Designing a minibinder against protein ninG

The target is protein ninG from Bacteroidales: MNYKAKLDRIFSEYVRLRDSDSNGYGRCISCGKVVFWKDADAGHYVNRKHMSLRFDEKNVNLQCRSCNRFDEGNMIGYNHGLIEKYGDKVISYLDIKRHNISKIGPTEYTVLIKHYQQEVKRLKEQKGL

The starting design is an 83-residue minibinder: SKQRKKDKKEYEKLFQEVKKAYKKLKKNPNDKEAIKELKKAKKKLEKMVKKLIASGADEELIENYKILLKNVNEFLEDAEAAQ

Co-folded model of the target and the binder:
Amino acid sequence: MNYKAKLDRIFSEYVRLRDSDSNGYGRCISCGKVVFWKDADAGHYVNRKHMSLRFDEKNVNLQCRSCNRFDEGNMIGYNHGLIEKYGDKVISYLDIKRHNISKIGPTEYTVLIKHYQQEVKRLKEQKGL
Amino acid sequence: SKQRKKDKKEYEKLFQEVKKAYKKLKKNPNDKEAIKELKKAKKKLEKMVKKLIASGADEELIENYKILLKNVNEFLEDAEAAQ
């Protein structure tokens, strides 16, 4: 079982639904473009190689594919979007947490996967998606 | 298979071509050469999607090509709106 890949997929779905309205449209964290959640990415501010932040809900936000895949994440825009969404302390929070060592074992992966599966189901029901 | 590897390598080549053209448009939304490059890539991507579907290629590879084609269409639409 590849727990990390499974969590990657369900966490991405959660993030995109979380950041979308009841019609499934959300605004890109970096540039503000309105996108349908299935056509967007769950983009990381601090690179996803940093396990302490790979599944951090503030580090991962709905992002249009042009910013994420073709504009190196549009990190200037992302920085501004994060501050607007969470306040100016969010950047120091992420910077401090990125230095933490995180090793997620199979039991914790299973708990997280189940948690986000339930959250995705809840959001889809709440929004009619 | 050798054909799957060729098709994946062609995808990577087209992806880099699209990225280069997109970056030109970010600097100058009226860059006619970048628009021409995107239109050329669009035609290649449309042909590849049809070819891969007809040959029963790997679903993941087909999906990657379809997503890239959708991105190119969006970039061309954005460039048209900026005119």
């Amino acid at each position: 079982m590849n727990y990390k890949a499974k969590l990657d997929r369900i966490f991405s779905e959660y993030v995109r639904l979380r950041d979308s309205d009841s019609n499934g449209y959300g605004r890109c964290i970096s540039c503000g473009k309105v996108v349908f959640w299935k056509d967007a990415d769950a983009g990381h501010y601090v690179n996803r190689k940093h396990m302490s932040l790979r599944f951090d809900e503030k580090n991962v936000n709905l992002q249009c594919r042009s910013c994420n895949r073709f504009d190196e994440g549009n990190m200037i825009g992302y920085n501004h979007g994060l501050i607007e969404k969470y306040g100016d302390k969010v950047i120091s929070y992420l910077d401090i947490k990125r230095h933490n060592i995180s090793k997620i074992g199979p039991t914790e992966y299973t708990v997280l996967i189940k948690h986000y599966q339930q959250e995705v189901k809840r959001l889809k029901e709440q929004k009619g998606l | 298979s050798k054909q799957r590897k060729k098709d994946k390598k062609e995808y990577e080549k087209l992806f880099q071509e699209v990225k280069k053209a997109y970056k030109k448009l970010k600097k100058n939304p009226n860059d006619k050469e970048a628009i021409k490059e995107l239109k050329k890539a669009k035609k290649k991507l449309e042909k590849m999607v049809k070819k891969l579907i007809a040959s029963g290629a790997d679903e993941e590879l087909i999906e990657n090509y379809k997503i890239l084609l959708k991105n190119v269409n969006e970039f061309l639409e954005d460039a048209e709106a900026a005119q």

All structures and outcomes here are computed predictions, untested by experiment.

Problem: Binder Lys19, in helix 1, rests against target Phe70 and forms a salt bridge with target Glu72. What does the mutation K19Q do?

Solution: It brings a predicted loss, and the starting design stays. The variant cannot be placed on the target with confidence. Glutamine is polar but neutral, so the missing attraction to Glu72 is the likely cause.

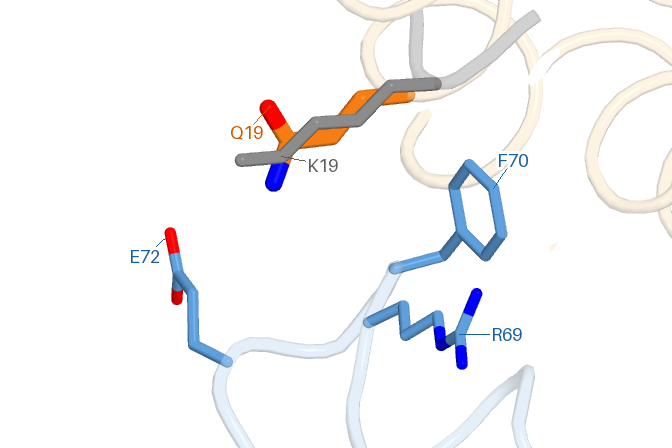
K19Q beside target Arg69, Phe70 and Glu72, with the old side chain in gray, the new one in orange and target residues in blue. Only one of the repeated predictions is pictured each time, with dashes for its possible hydrogen bonds; only those that persist from model to model count as bonds in the text.

Problem: Binder Glu63, in helix 3, has no lasting contact with the target. How does E63Y fare?

Solution: The prediction is a loss against the starting design, with no reliable binding arrangement. The contacts do not explain why trading this acid for an aromatic ring matters.

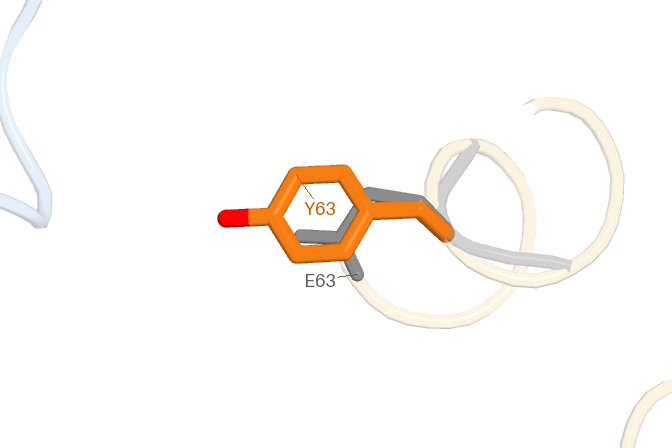
E63Y laid onto the earlier design's pose, with no target residue close enough to draw.

Problem: Binder Lys70, in helix 3, makes a salt bridge with target Asp39. What follows from K70Y?

Solution: A predicted loss follows, leaving the starting design in place. The variant's position on the target is uncertain. Tyrosine has no positive charge to offer Asp39, which probably accounts for the result.

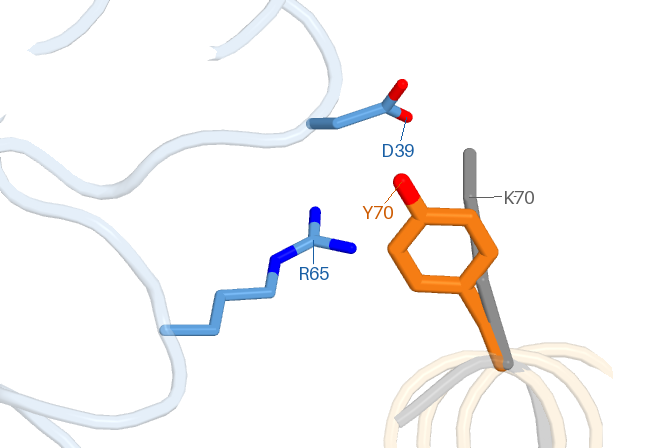
K70Y laid onto the earlier design's pose, with target Asp39 and Arg65.

Problem: Binder Phe15, in helix 1, lies against target Phe70. What is the effect of F15I?

Solution: This variant shows a predicted loss and is set aside. No dependable pose emerges. Isoleucine is still hydrophobic, but its branched shape may be a poor substitute for a flat ring next to Phe70.

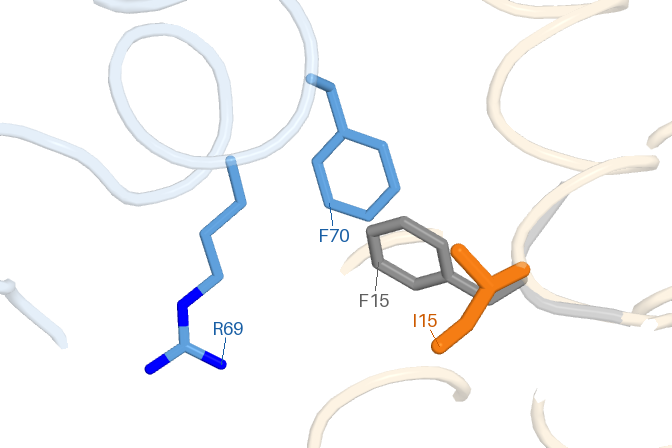
F15I laid onto the earlier design's pose, with target Arg69 and Phe70.

Problem: Binder Asn71, in helix 3, touches target Phe70. How does N71D compare with the starting design?

Solution: It gives a large predicted gain and becomes the best design so far. Binder Asp71 keeps the Phe70 contact and also meets target Arg65, forming a salt bridge. Aspartate is nearly the same shape as asparagine, so it probably adds a useful charge without upsetting the fit. Binder Lys70 now lies near Arg65 too, a pairing of like charges that is apparently outweighed.

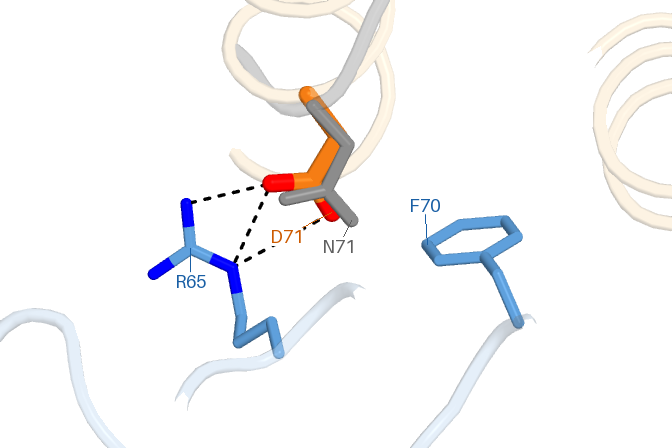
N71D with target Arg65 and Phe70.

Problem: In the design carrying N71D, binder Phe15 contacts target Arg69 and Phe70. What happens with F15H?

Solution: The result is a predicted gain, and the best design so far is now N71D+F15H. His15 stays against Phe70 and makes a hydrogen bond to the backbone of Arg69. Histidine seems to suit the spot because it keeps a flat ring, which isoleucine lacks, and adds a polar nitrogen, which phenylalanine lacks.

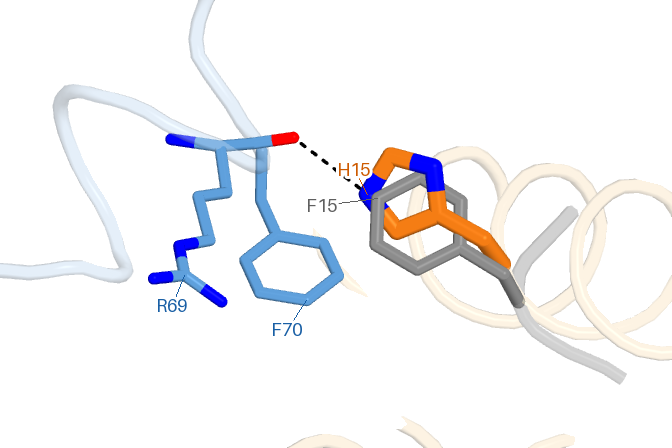
F15H with target Arg69 and Phe70.

Problem: Binder Arg4, near the start of helix 1, makes no consistent contact with the target. What does R4E do?

Solution: The prediction is essentially unchanged, and the mutation is not carried forward. Glu4 also stays clear of the target, which is presumably why reversing the charge matters so little.

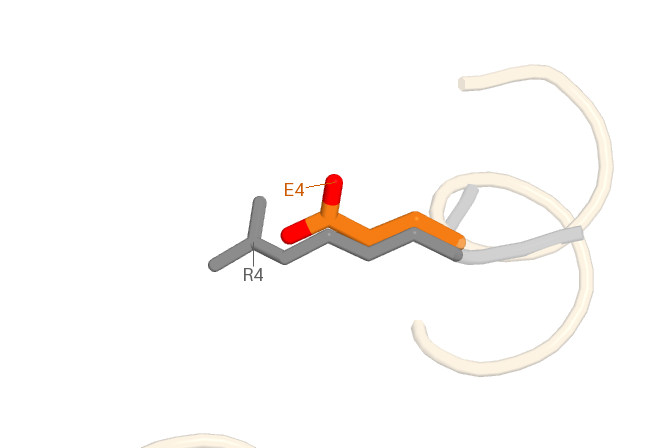
R4E, with no target residue near enough to be shown.

Problem: Binder Asp71 touches target Arg65 and Phe70 and has a salt bridge with the arginine. How does D71E fare?

Solution: It suffers a large predicted loss, so Asp71 stays. The variant has no trustworthy placement on the target. Glutamate has the same charge but is one carbon longer, suggesting that this position needs a short side chain to pair with Arg65 while fitting beside Phe70.

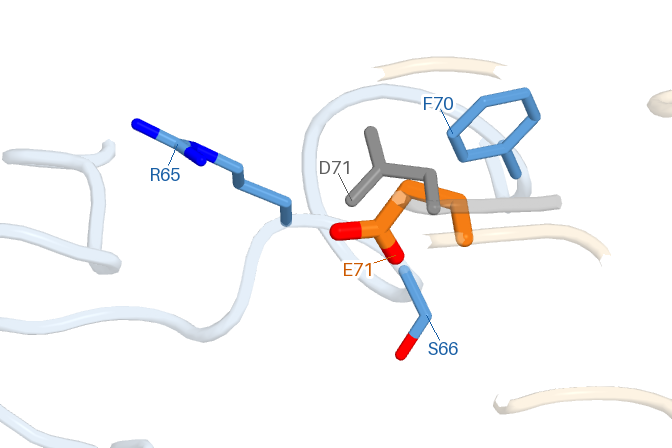
D71E with target Arg65, Ser66 and Phe70.

Problem: Binder Tyr22, in helix 1, sits against target Ser66 and Phe70. What comes of Y22H?

Solution: A loss is predicted, and tyrosine is retained. His22 forms a hydrogen bond with Ser66 but no longer lies against Phe70. The new bond apparently cannot make up for the surface that the larger ring covers.

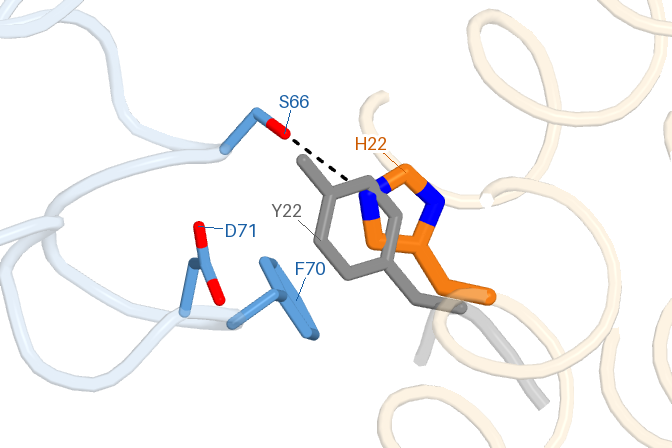
Y22H with target Ser66, Phe70 and Asp71.

Problem: Binder Phe75, in helix 3, also contacts target Ser66 and Phe70. What is the outcome of F75I?

Solution: The variant registers a predicted loss against the best design so far. Ile75 still touches Phe70 but gives up Ser66. The smaller, branched side chain probably fills this space less completely than phenylalanine does.

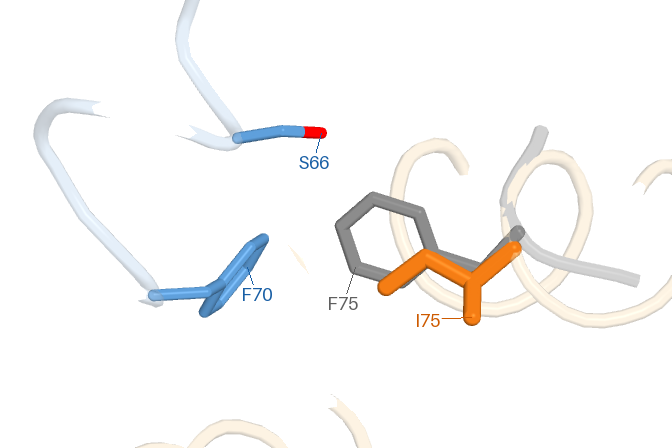
F75I with target Ser66 and Phe70.

Problem: Binder Leu68, in helix 3, nestles against target Phe70. How does L68A turn out?

Solution: It comes out as a predicted loss, so leucine remains. Ala68 has no steady hold on the target, although binder His15 picks up extra contact with target Arg69. A lone methyl group likely leaves a gap in the hydrophobic surface around Phe70.

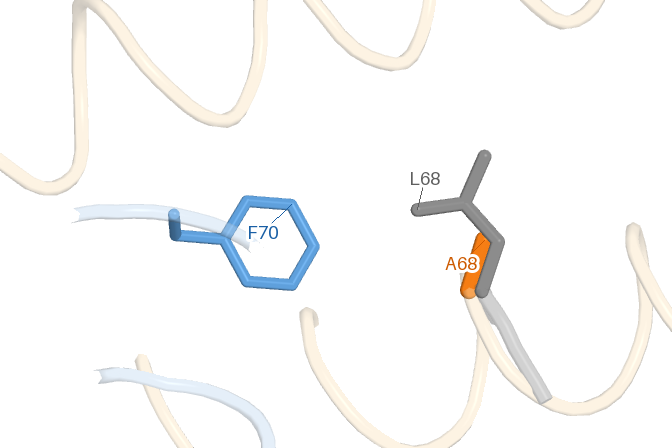
L68A with target Phe70.

Problem: Binder Lys19 still touches target Phe70 and pairs with target Glu72. What does K19R do?

Solution: The predicted outcome is about level with the best design so far, which keeps its lysine. Arg19 preserves both interactions and adds a hydrogen bond to the backbone of target Arg69, while binder Lys26 settles against target Asp71. These additions bring no clear benefit. Taken with K19Q, this suggests that a long, positively charged side chain is what counts here.

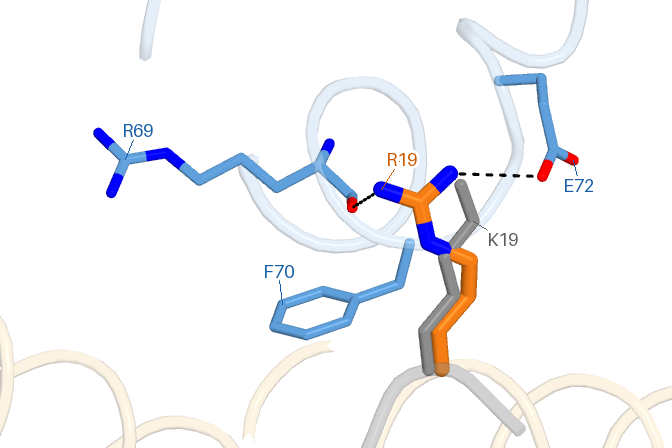
K19R with target Arg69, Phe70 and Glu72.

Problem: Binder Phe75 lies against target Ser66 and Phe70. What is the effect of F75Y?

Solution: The effect is a large predicted loss, and Phe75 stays. How this variant would sit on the target is unresolved. Tyrosine differs only by a hydroxyl, which may crowd its neighbours or be buried without a partner. With isoleucine also falling short, the site appears closely matched to phenylalanine.

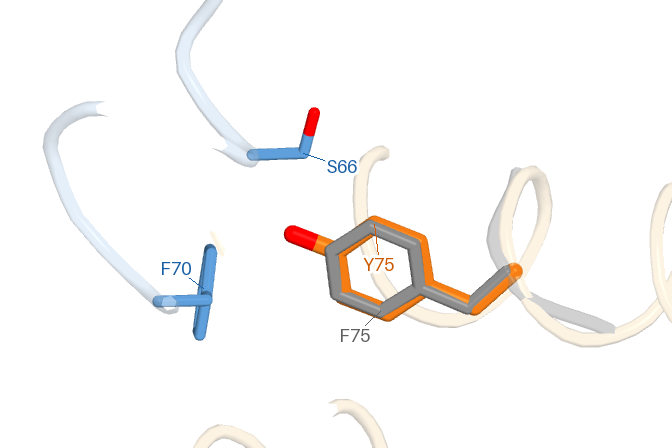
F75Y laid onto the earlier design's pose, with target Ser66 and Phe70.

Problem: Binder Lys70 has a salt bridge with target Asp39 and lies near the like charge of target Arg65. What happens with K70M?

Solution: The mutation leads to a predicted loss and is dropped. Met70 makes no persistent contact with the target. Removing the charge should ease any repulsion from Arg65, but the bridge to Asp39 seems to be worth more, in keeping with K70Y.

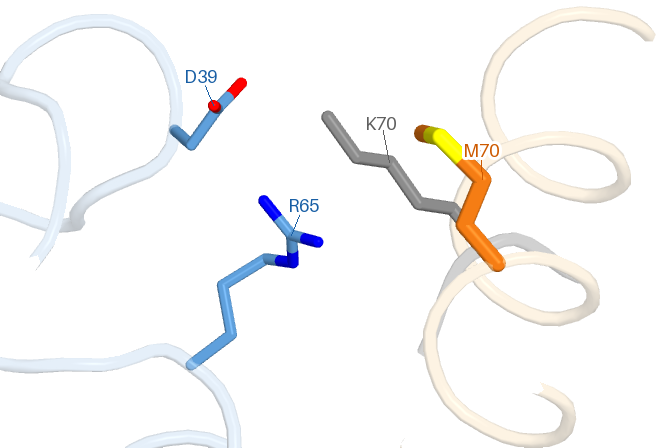
K70M with target Asp39 and Arg65.

Problem: Binder Asp71 sits against target Phe70 and Arg65, pairing with the latter's charge. What follows from D71Y?

Solution: Here the predicted loss is large, and aspartate keeps its place. The variant finds no convincing pose. Tyrosine removes the negative charge and adds considerable bulk. Compared with asparagine, glutamate and tyrosine, aspartate probably does best because it alone is both short and acidic.

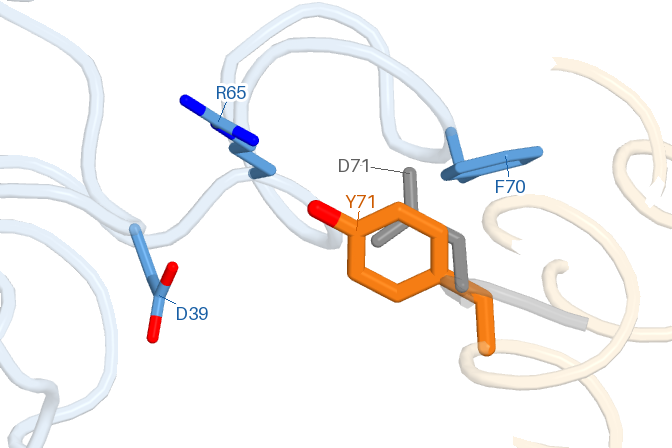
D71Y with target Asp39, Arg65 and Phe70.

Problem: Binder Lys26, in helix 1, forms a salt bridge with target Asp71. How does K26Q fare?

Solution: A large loss is predicted, so Lys26 is kept. Gln26 still reaches target Asp71, but through a hydrogen bond. A neutral amide appears to be a poor replacement for a positive charge facing this acidic loop.

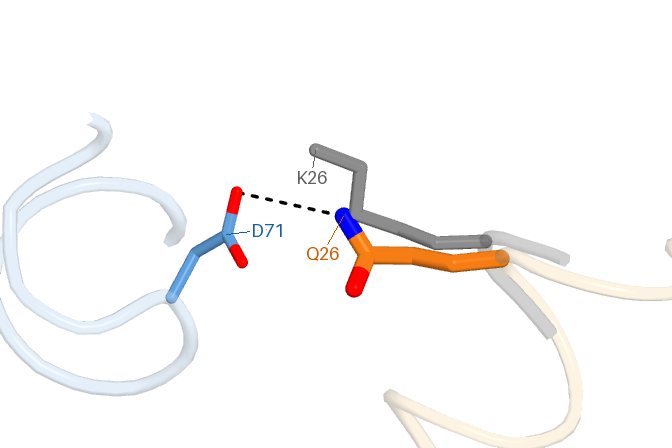
K26Q with target Asp71.

Problem: Binder Asn30, in a loop, has no stable contact with the target. What does N30H do?

Solution: It makes no appreciable predicted difference, and the best design so far stands. His30 does not engage the target either, so the position probably contributes little to the interface.

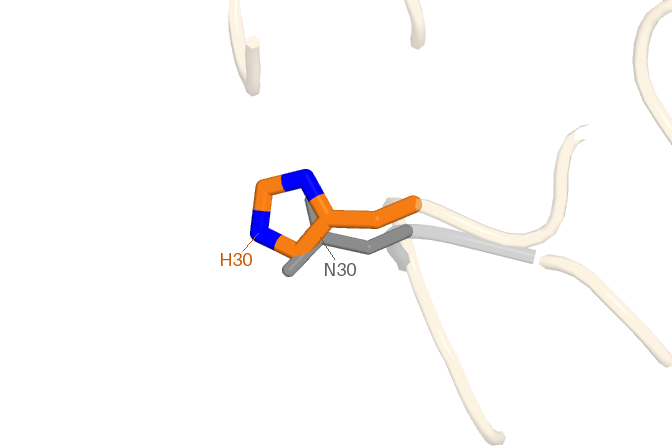
N30H, with no target residue within drawing range.

Problem: Binder Ile67, in helix 3, leans on target Arg65. What comes of I67D?

Solution: The variant ends in a predicted loss and is not adopted. Asp67 touches Arg65 but forms no salt bridge with it. Elsewhere, binder Lys26 gains contact with target Asp71, and binder Lys70 is no longer close to Arg65. Isoleucine may be more useful as a nonpolar rest for the arginine, whose charge is already met by binder Asp71. Aspartate also tends to destabilize helices.

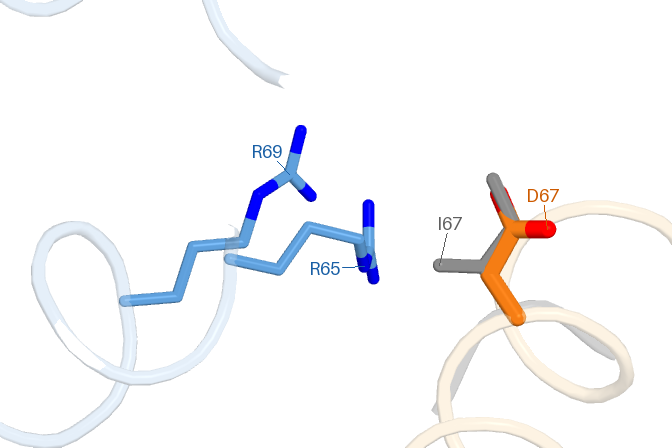
I67D with target Arg65 and Arg69.

The best design overall is N71D+F15H, a large predicted gain over the start, with a confidently modelled interface. Its sequence is: SKQRKKDKKEYEKLHQEVKKAYKKLKKNPNDKEAIKELKKAKKKLEKMVKKLIASGADEELIENYKILLKDVNEFLEDAEAAQ

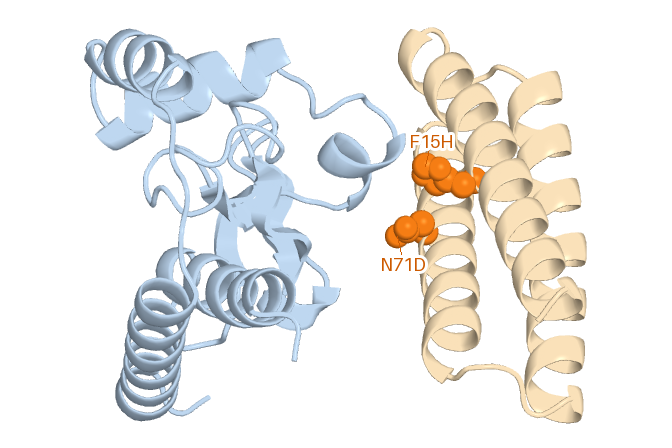
The whole final complex, with the target in pale blue, the binder in pale orange and the side chains changed by N71D+F15H as orange spheres.

The predictions favor a binder that surrounds target Phe70 with well-fitted side chains from helices 1 and 3. On the binder, that means a large ring at Tyr22, an unsubstituted ring at Phe75 and hydrophobic bulk at Leu68, alongside Val18, which touches Phe70 but is not varied here. At binder position 15, they favor histidine, a flat ring that can also hydrogen bond to the backbone of target Arg69.

Around that centre, the predictions favor matched charges. Binder position 71 needs a short acid, aspartate, for target Arg65, with nonpolar binder Ile67 beside it. The target's acids call for positive partners: lysine or arginine at binder position 19 for Glu72, binder Lys26 for target Asp71, and binder Lys70 for Asp39. Binder Lys23 also pairs with Glu72, though it too is untested.

The changes to avoid, by these predictions, are neutralizing binder Lys19, Lys26 or Lys70, shrinking the hydrophobic side chains around Phe70, lengthening or enlarging binder Asp71, adding a hydroxyl to binder Phe75 and putting aspartate at binder position 67. The mutations tried at binder positions 4 and 30, away from the target, make little predicted difference, but E63Y shows that a residue without target contacts is not always free to change.